# Reading an antibody interface on pullulanase

The starting design is an antibody Fv, a pair of heavy-chain and light-chain variable domains, with no reliably predicted position on its target. That target is a Bacillales pullulanase, or possibly one domain of it. All structures and binding effects here come from computer prediction, not from experiments.

Target: MIKITEFTVEKINDPFGILTGDRYEYMLELDVPEDDELYTETGVSVKVIFRVEDGNRGIVKYDLMDKATSQPMDFELEDDEYAAIESFCLSNLPEEA

Starting design: VH: QVQLQQPGAELVKPGASVKLSCKASGYTSTLAAFHWVKQRPGRGLEWIGRINLNNGNTAYNEKFKSKATLTVDKPSSTAYMALSSLTSADSAVYYCAREDMPGFNGIEYWGQGTTLTVSS VL: QAVVTQESALTTSPGETVTLTCRSSTGAVTKYHFANWVQEKPDHLFTGLIGGFGNRIPGVPARFSGSLIGDKAALTITGGQTEDEAIYFCALRYDTVWVFGGGTKLTVL

Predicted starting complex, target first:
Amino acid sequence: MIKITEFTVEKINDPFGILTGDRYEYMLELDVPEDDELYTETGVSVKVIFRVEDGNRGIVKYDLMDKATSQPMDFELEDDEYAAIESFCLSNLPEEA
Amino acid sequence: QVQLQQPGAELVKPGASVKLSCKASGYTSTLAAFHWVKQRPGRGLEWIGRINLNNGNTAYNEKFKSKATLTVDKPSSTAYMALSSLTSADSAVYYCAREDMPGFNGIEYWGQGTTLTVSS
Amino acid sequence: QAVVTQESALTTSPGETVTLTCRSSTGAVTKYHFANWVQEKPDHLFTGLIGGFGNRIPGVPARFSGSLIGDKAALTITGGQTEDEAIYFCALRYDTVWVFGGGTKLTVL
């Protein structure tokens, strides 16, 4: 199973009111086992756009990237990995000021 | 290797408040969360709530929202639970537990519990 | 309000395989309920066994495994030992809150 070792989260500004609900950008750093197909020597980052809307919360979009180069990786998260990342994002939203 | 230290017992009077502590040691991550659980004889386990060490984000069992307040002190890796307006129904053993595995969302490591007695 | 249901008691023998189950009142238990399993031994000694996705907590013997079987979460003890006599609780997560089952008392004879 993958591990999240570090993260940042930032609420996405929507000054023109185009989006419904709130959006958050997560940058996740992953520690991936060497026998996993996602493994790289330099590490993996995941950028997640997470939506919070009344009755509708979840991942809108994610991008897998090589941590060192920021180059996109042409892989998809497995179902358990996706569920784990979605759960992490739900559990770590910033408190409203 | 994660260890959670809780006081063994607290004795308080009805109507008072108490603040229970849970100090973690042996951890290497700031992503941890602390869970609080109530156990009364014959009543099983009741989950009270969770607080994240890194940002103070909380979730509560609705039953306990007016009773319990969770806080953390990040530098000391200590979680606190304040219980207010105490009655005899609040007499129980209170456990803290820690979730240390990012992406797992589990209640992994348990303290020994604090026995709270509310008595006139 | 979700209710989490476990067998009240089960009996097994040393060397046997036993499976404890955990049912949700809301429907099938899925990976999104993040089923956890916790062992209580005498004098209120609680030890986490299985975290979400069936992950065994470090230091837990390999004979303990967690899975989803049909509509339920399951804890399987393969080749049970006398020291496994304990009360076993499951916990399921609903959105951001957790609900414990009533616990299963496992007797090893």

Residues are numbered sequentially along each chain, not by an antibody scheme. Each mutant is compared with the parent, the best design so far.

## Heavy-chain loops and the target's first strand

The first mutant is heavy-chain N52T/N54R, in CDR-H2, where neither asparagine has contacts that can be assigned. The modelled interface improves greatly. R54 forms a salt bridge with target E6, hydrogen-bonds to the backbone of target F7 and packs against that residue, while T52 only grazes target N92. Arginine's reach and charge plausibly anchor the loop to this strand, though the edits are not tested separately. Both carry forward.

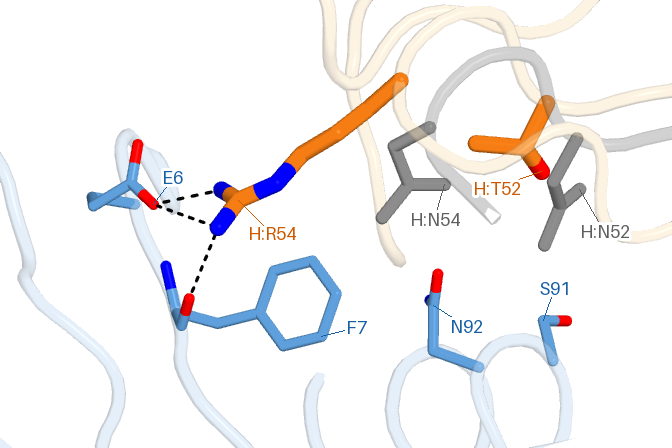
Heavy-chain N52T/N54R, with old side chains gray, new ones orange, and target E6, F7, S91 and N92 blue. Dashes in these pictures mark polar contacts in a single prediction; the text follows the consensus of the predictions, so the two can differ.

Heavy-chain L31Y/G103Y changes a CDR-H1 leucine lying against target I4, T5 and F7, and a CDR-H3 glycine whose backbone hydrogen-bonds to target S87. The predicted loss is large. The antibody no longer has a dependable placement, perhaps because one or both sites lack room for a ring.

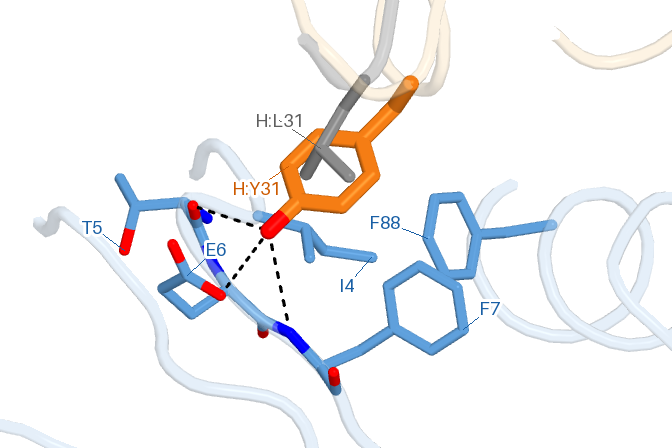
Heavy-chain L31Y beside target I4, T5, E6, F7 and F88.

## Loops around the target's helix

In CDR-L3, light-chain Y94L/D95G replaces a tyrosine with no consistent target contact and an aspartate that pairs with target R57. This is predicted to impair binding severely, and the docking becomes uncertain. Losing the salt bridge is a likely cause, although either edit could also loosen the loop.

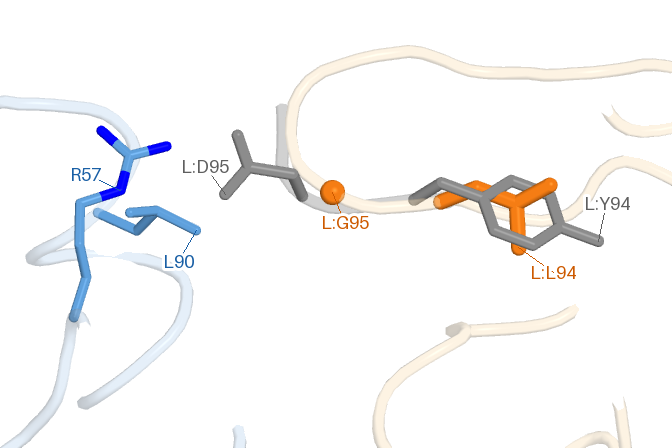
Light-chain Y94L/D95G, overlaid on the parent's pose, near target R57 and L90.

Heavy-chain G103N comes with light-chain F53M. The glycine bonds to target S87, and the CDR-L2 phenylalanine rests on D80, A83 and A84 of the target's helix. The modelled interface deteriorates sharply, leaving no clear binding mode. Flexible methionine may cover the helix less well than a flat ring, or asparagine may crowd CDR-H3.

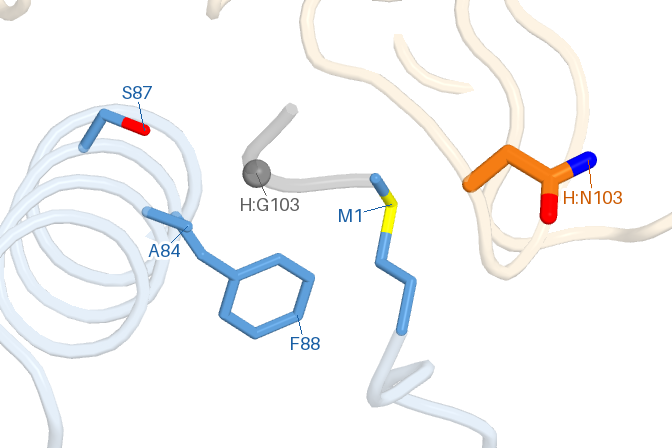
Heavy-chain G103N, overlaid on the parent's pose, near target M1, A84, S87 and F88.

Heavy-chain T58I/G103R alters the same glycine and a CDR-H2 threonine that brushes target E95. A large predicted loss follows, again without a trustworthy pose. The glycine replacements together suggest a tight space or a backbone turn that suits glycine, but each has a companion edit.

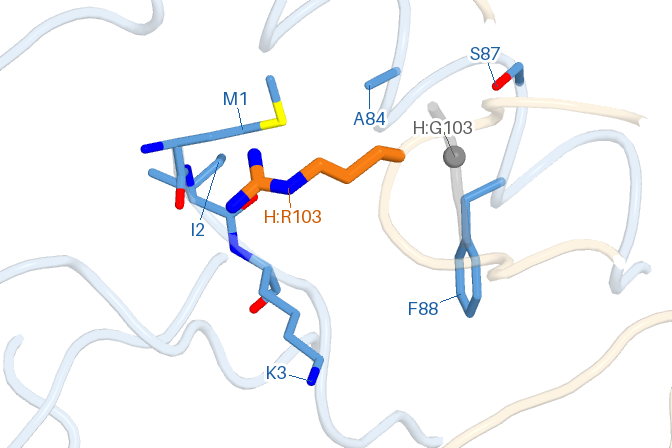
Heavy-chain G103R, overlaid on the parent's pose, near target M1, I2, K3 and S87.

Next, heavy-chain P102L and light-chain F34M replace a CDR-H3 proline against target F88 and a CDR-L1 ring against target A83 and S87. The pair is predicted to impair binding. L102 only skims target K3 and I4, while M34 keeps S87 but loses A83. Hydrogen bonds from heavy-chain G103 and N105 to target S87 disappear as others form, suggesting that CDR-H3 settles differently.

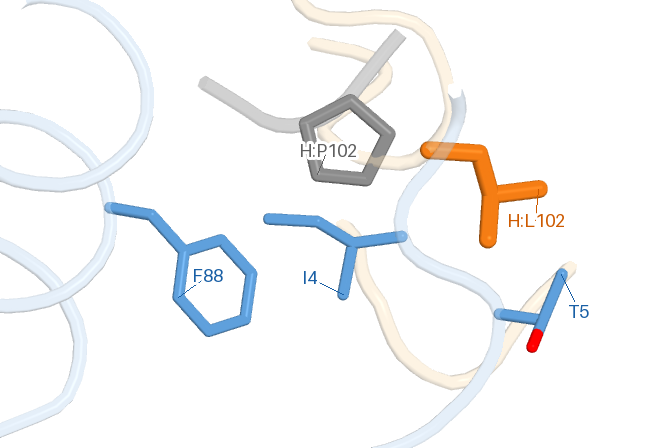
Heavy-chain P102L beside target I4, T5 and F88.

Heavy-chain R54N reverts the arginine at target E6 and F7, while light-chain R93Q changes a CDR-L3 arginine hydrogen-bonded to target S91 and the S87 backbone. The modelled interface deteriorates. Both new side chains make only glancing contact, and the salt bridge is gone. The shorter, neutral amides probably cannot match arginine's reach or charge.

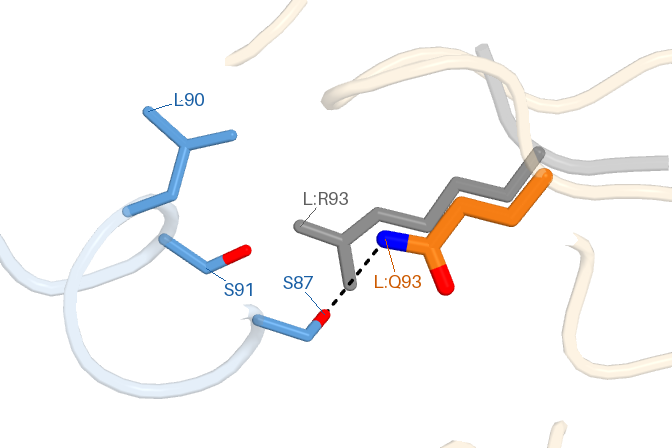
Light-chain R93Q beside target S87, L90 and S91.

Another mutant combines heavy-chain N57G, at a CDR-H2 asparagine bonded to the backbone of target L93, with light-chain F53Q, at the ring covering target D80, A83 and A84. The predicted loss is severe, and no pose stands out. Glycine has no side chain to bond with, and polar glutamine likely suits the alanine patch poorly.

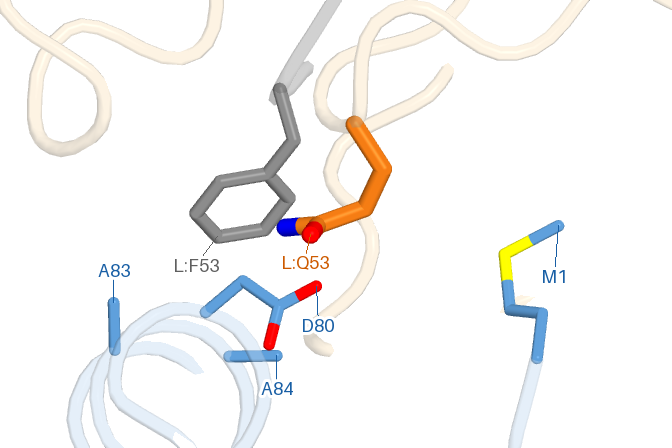
Light-chain F53Q beside target M1, D80, A83 and A84.

## The flanks of the site

Light-chain Y32L/N55Y exchanges a tyrosine resting on target A83 and an asparagine just reaching target M1. Predicted binding is essentially unchanged. L32 still meets A83 and Y55 packs against M1, but light-chain K31 loses its salt bridge to target D79. Gains and losses may cancel, and the parent stays.

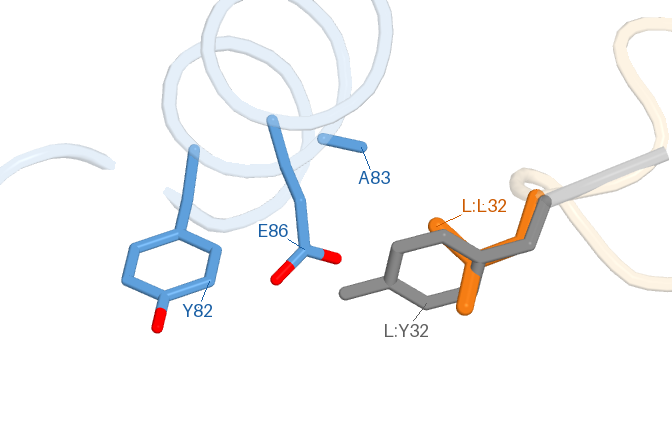
Light-chain Y32L beside target Y82, A83 and E86.

Heavy-chain L31S changes only the leucine over target I4, T5 and F7. The modelled interface deteriorates greatly, and the antibody's position becomes uncertain. Here the cause can be pinned on one residue: small, polar serine presumably cannot replace leucine's hydrophobic cover of the strand.

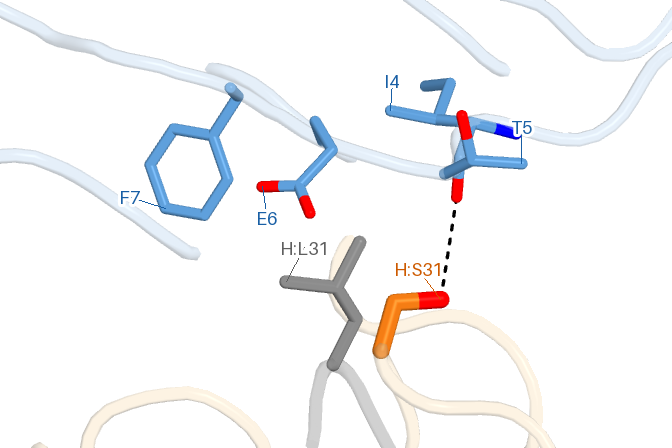
Heavy-chain L31S beside target I4, T5, E6 and F7.

Heavy-chain N57W and light-chain F34I revisit the asparagine bonded to target L93 and the ring on target A83 and S87. Together they are predicted to impair binding heavily. W57 spreads over target V9 and N92 through E95, but the L93 hydrogen bond is lost and I34 hardly reaches target S87. CDR-H3 contacts also rearrange, so the added surface may come at the expense of fit elsewhere.

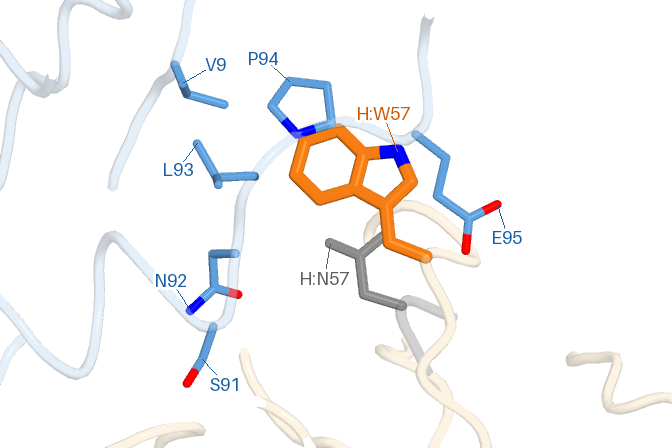
Heavy-chain N57W beside target V9 and S91 through E95.

## CDR-H3 and its neighbours between strand and helix

Heavy-chain P102S replaces the proline that leans on target F88. The result is a predicted gain, and this mutant becomes the parent. S102 hydrogen-bonds to the backbone of target I4 through both its own backbone and its hydroxyl, while heavy-chain M101 takes over the packing on target F88. Proline lacks a backbone NH, so serine likely helps by pairing with the strand's edge. The earlier leucine also had an NH, which suggests that small size or the hydroxyl matters too.

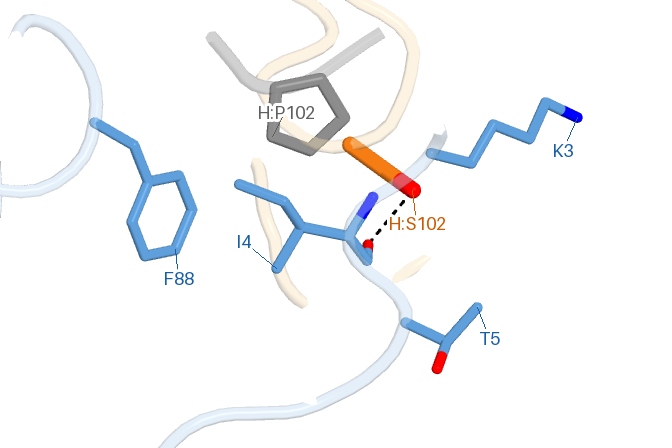
Heavy-chain P102S beside target K3, I4, T5 and F88.

Heavy-chain I107L, at a residue with no lasting target contact, is paired with light-chain F34Y, at the ring now packed against target S87. The modelled interface improves, and both edits are kept. L107 stays clear of the target, Y34 only brushes S87, and heavy-chain M101 gains contact with target N92. These contacts do not clearly explain the gain.

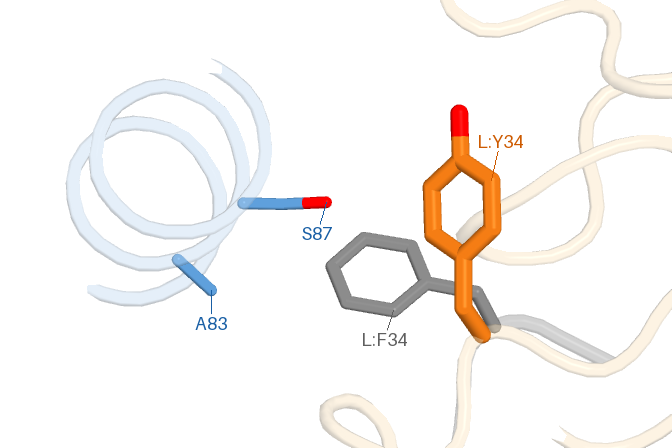
Light-chain F34Y beside target A83 and S87.

Heavy-chain M101Y/F104M changes the methionine on target F88 and N92 and the phenylalanine on target I4 and A84. This brings a large predicted loss. Y101 keeps its neighbours and adds target S91, but M104 merely grazes target M1 and A84. Losing a ring that spans strand and helix may be responsible, though tyrosine's bulk could contribute.

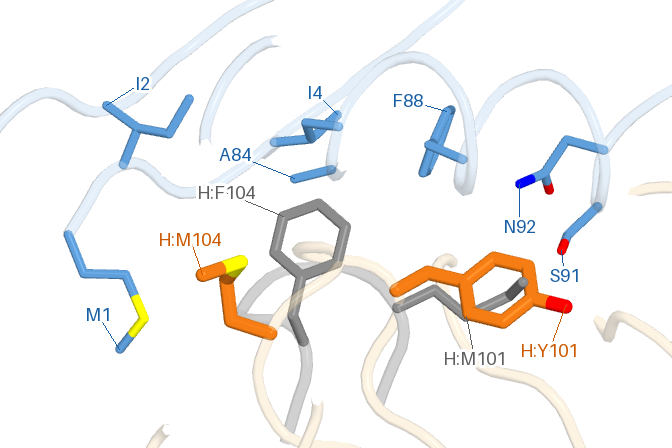
Heavy-chain M101Y/F104M among target M1, I4, A84, F88, S91 and N92.

Light-chain Y34L/R93L replaces the tyrosine brushing target S87 and the arginine hydrogen-bonded to it. The modelled interface deteriorates markedly. L34 packs against S87, L93 scarcely meets target S91, and the antibody shifts, breaking CDR-H2 hydrogen bonds to target F7 and N92. As with the earlier glutamine, removing arginine may release an anchor on the helix.

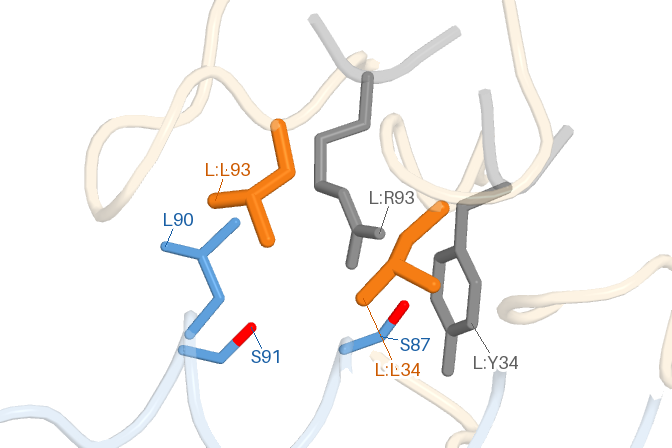
Light-chain Y34L/R93L beside target S87, L90 and S91.

Heavy-chain L31F and light-chain F53V alter the leucine on target I4, T5 and F7 and the ring on target M1, A83 and A84. The combination is predicted to impair binding greatly, with no reliable pose remaining. Both sites stay hydrophobic, so shape probably matters: phenylalanine may be too large, or valine too short.

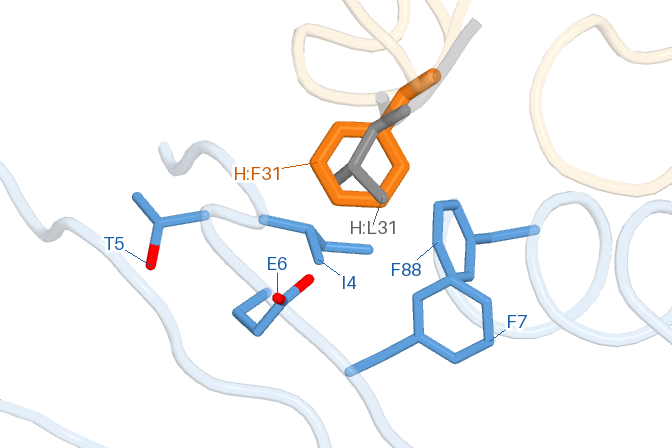
Heavy-chain L31F beside target I4, T5, E6, F7 and F88.

## The whole interface

The best design carries heavy-chain N52T/N54R/P102S/I107L and light-chain F34Y. It has a confidently modelled interface and a large predicted gain over the start.

Final design: VH: QVQLQQPGAELVKPGASVKLSCKASGYTSTLAAFHWVKQRPGRGLEWIGRITLRNGNTAYNEKFKSKATLTVDKPSSTAYMALSSLTSADSAVYYCAREDMSGFNGLEYWGQGTTLTVSS VL: QAVVTQESALTTSPGETVTLTCRSSTGAVTKYHYANWVQEKPDHLFTGLIGGFGNRIPGVPARFSGSLIGDKAALTITGGQTEDEAIYFCALRYDTVWVFGGGTKLTVL

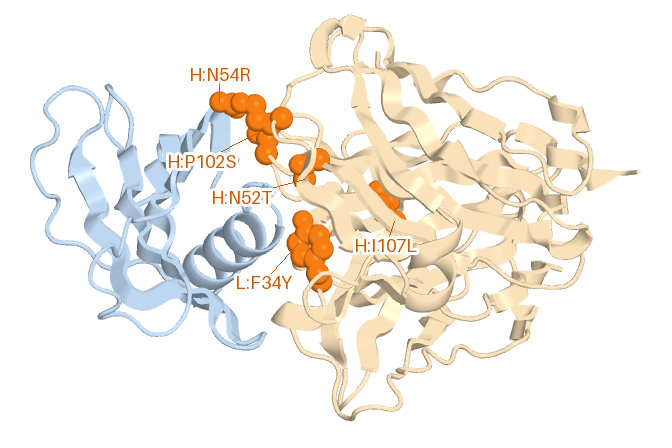
The final complex, with the target pale blue, the binder pale orange and side chains that differ from the start as orange spheres.

Along the target's first strand, the predictions favor a medium-sized hydrophobic residue at heavy-chain 31, an arginine at heavy-chain 54 facing target E6, and a small hydrogen-bonding residue at heavy-chain 102 beside the backbone of target I4. Single edits support the leucine and serine directly, while the other preferences are inferred from paired edits.

On the helix, they favor aromatic rings at heavy-chain 104 and light-chain 53, methionine at heavy-chain 101, and light-chain R93 reaching target S87. Polar contacts complete the site, with heavy-chain N55 and N57 on the backbone of target N92 and L93, and light-chain D95 opposite target R57. Light-chain 32 and 55 appear more tolerant.

The predictions argue against enlarging heavy-chain G103, making heavy-chain L31 aromatic or small and polar, removing the charged anchors, or trading a well-placed hydrogen bond for bulk.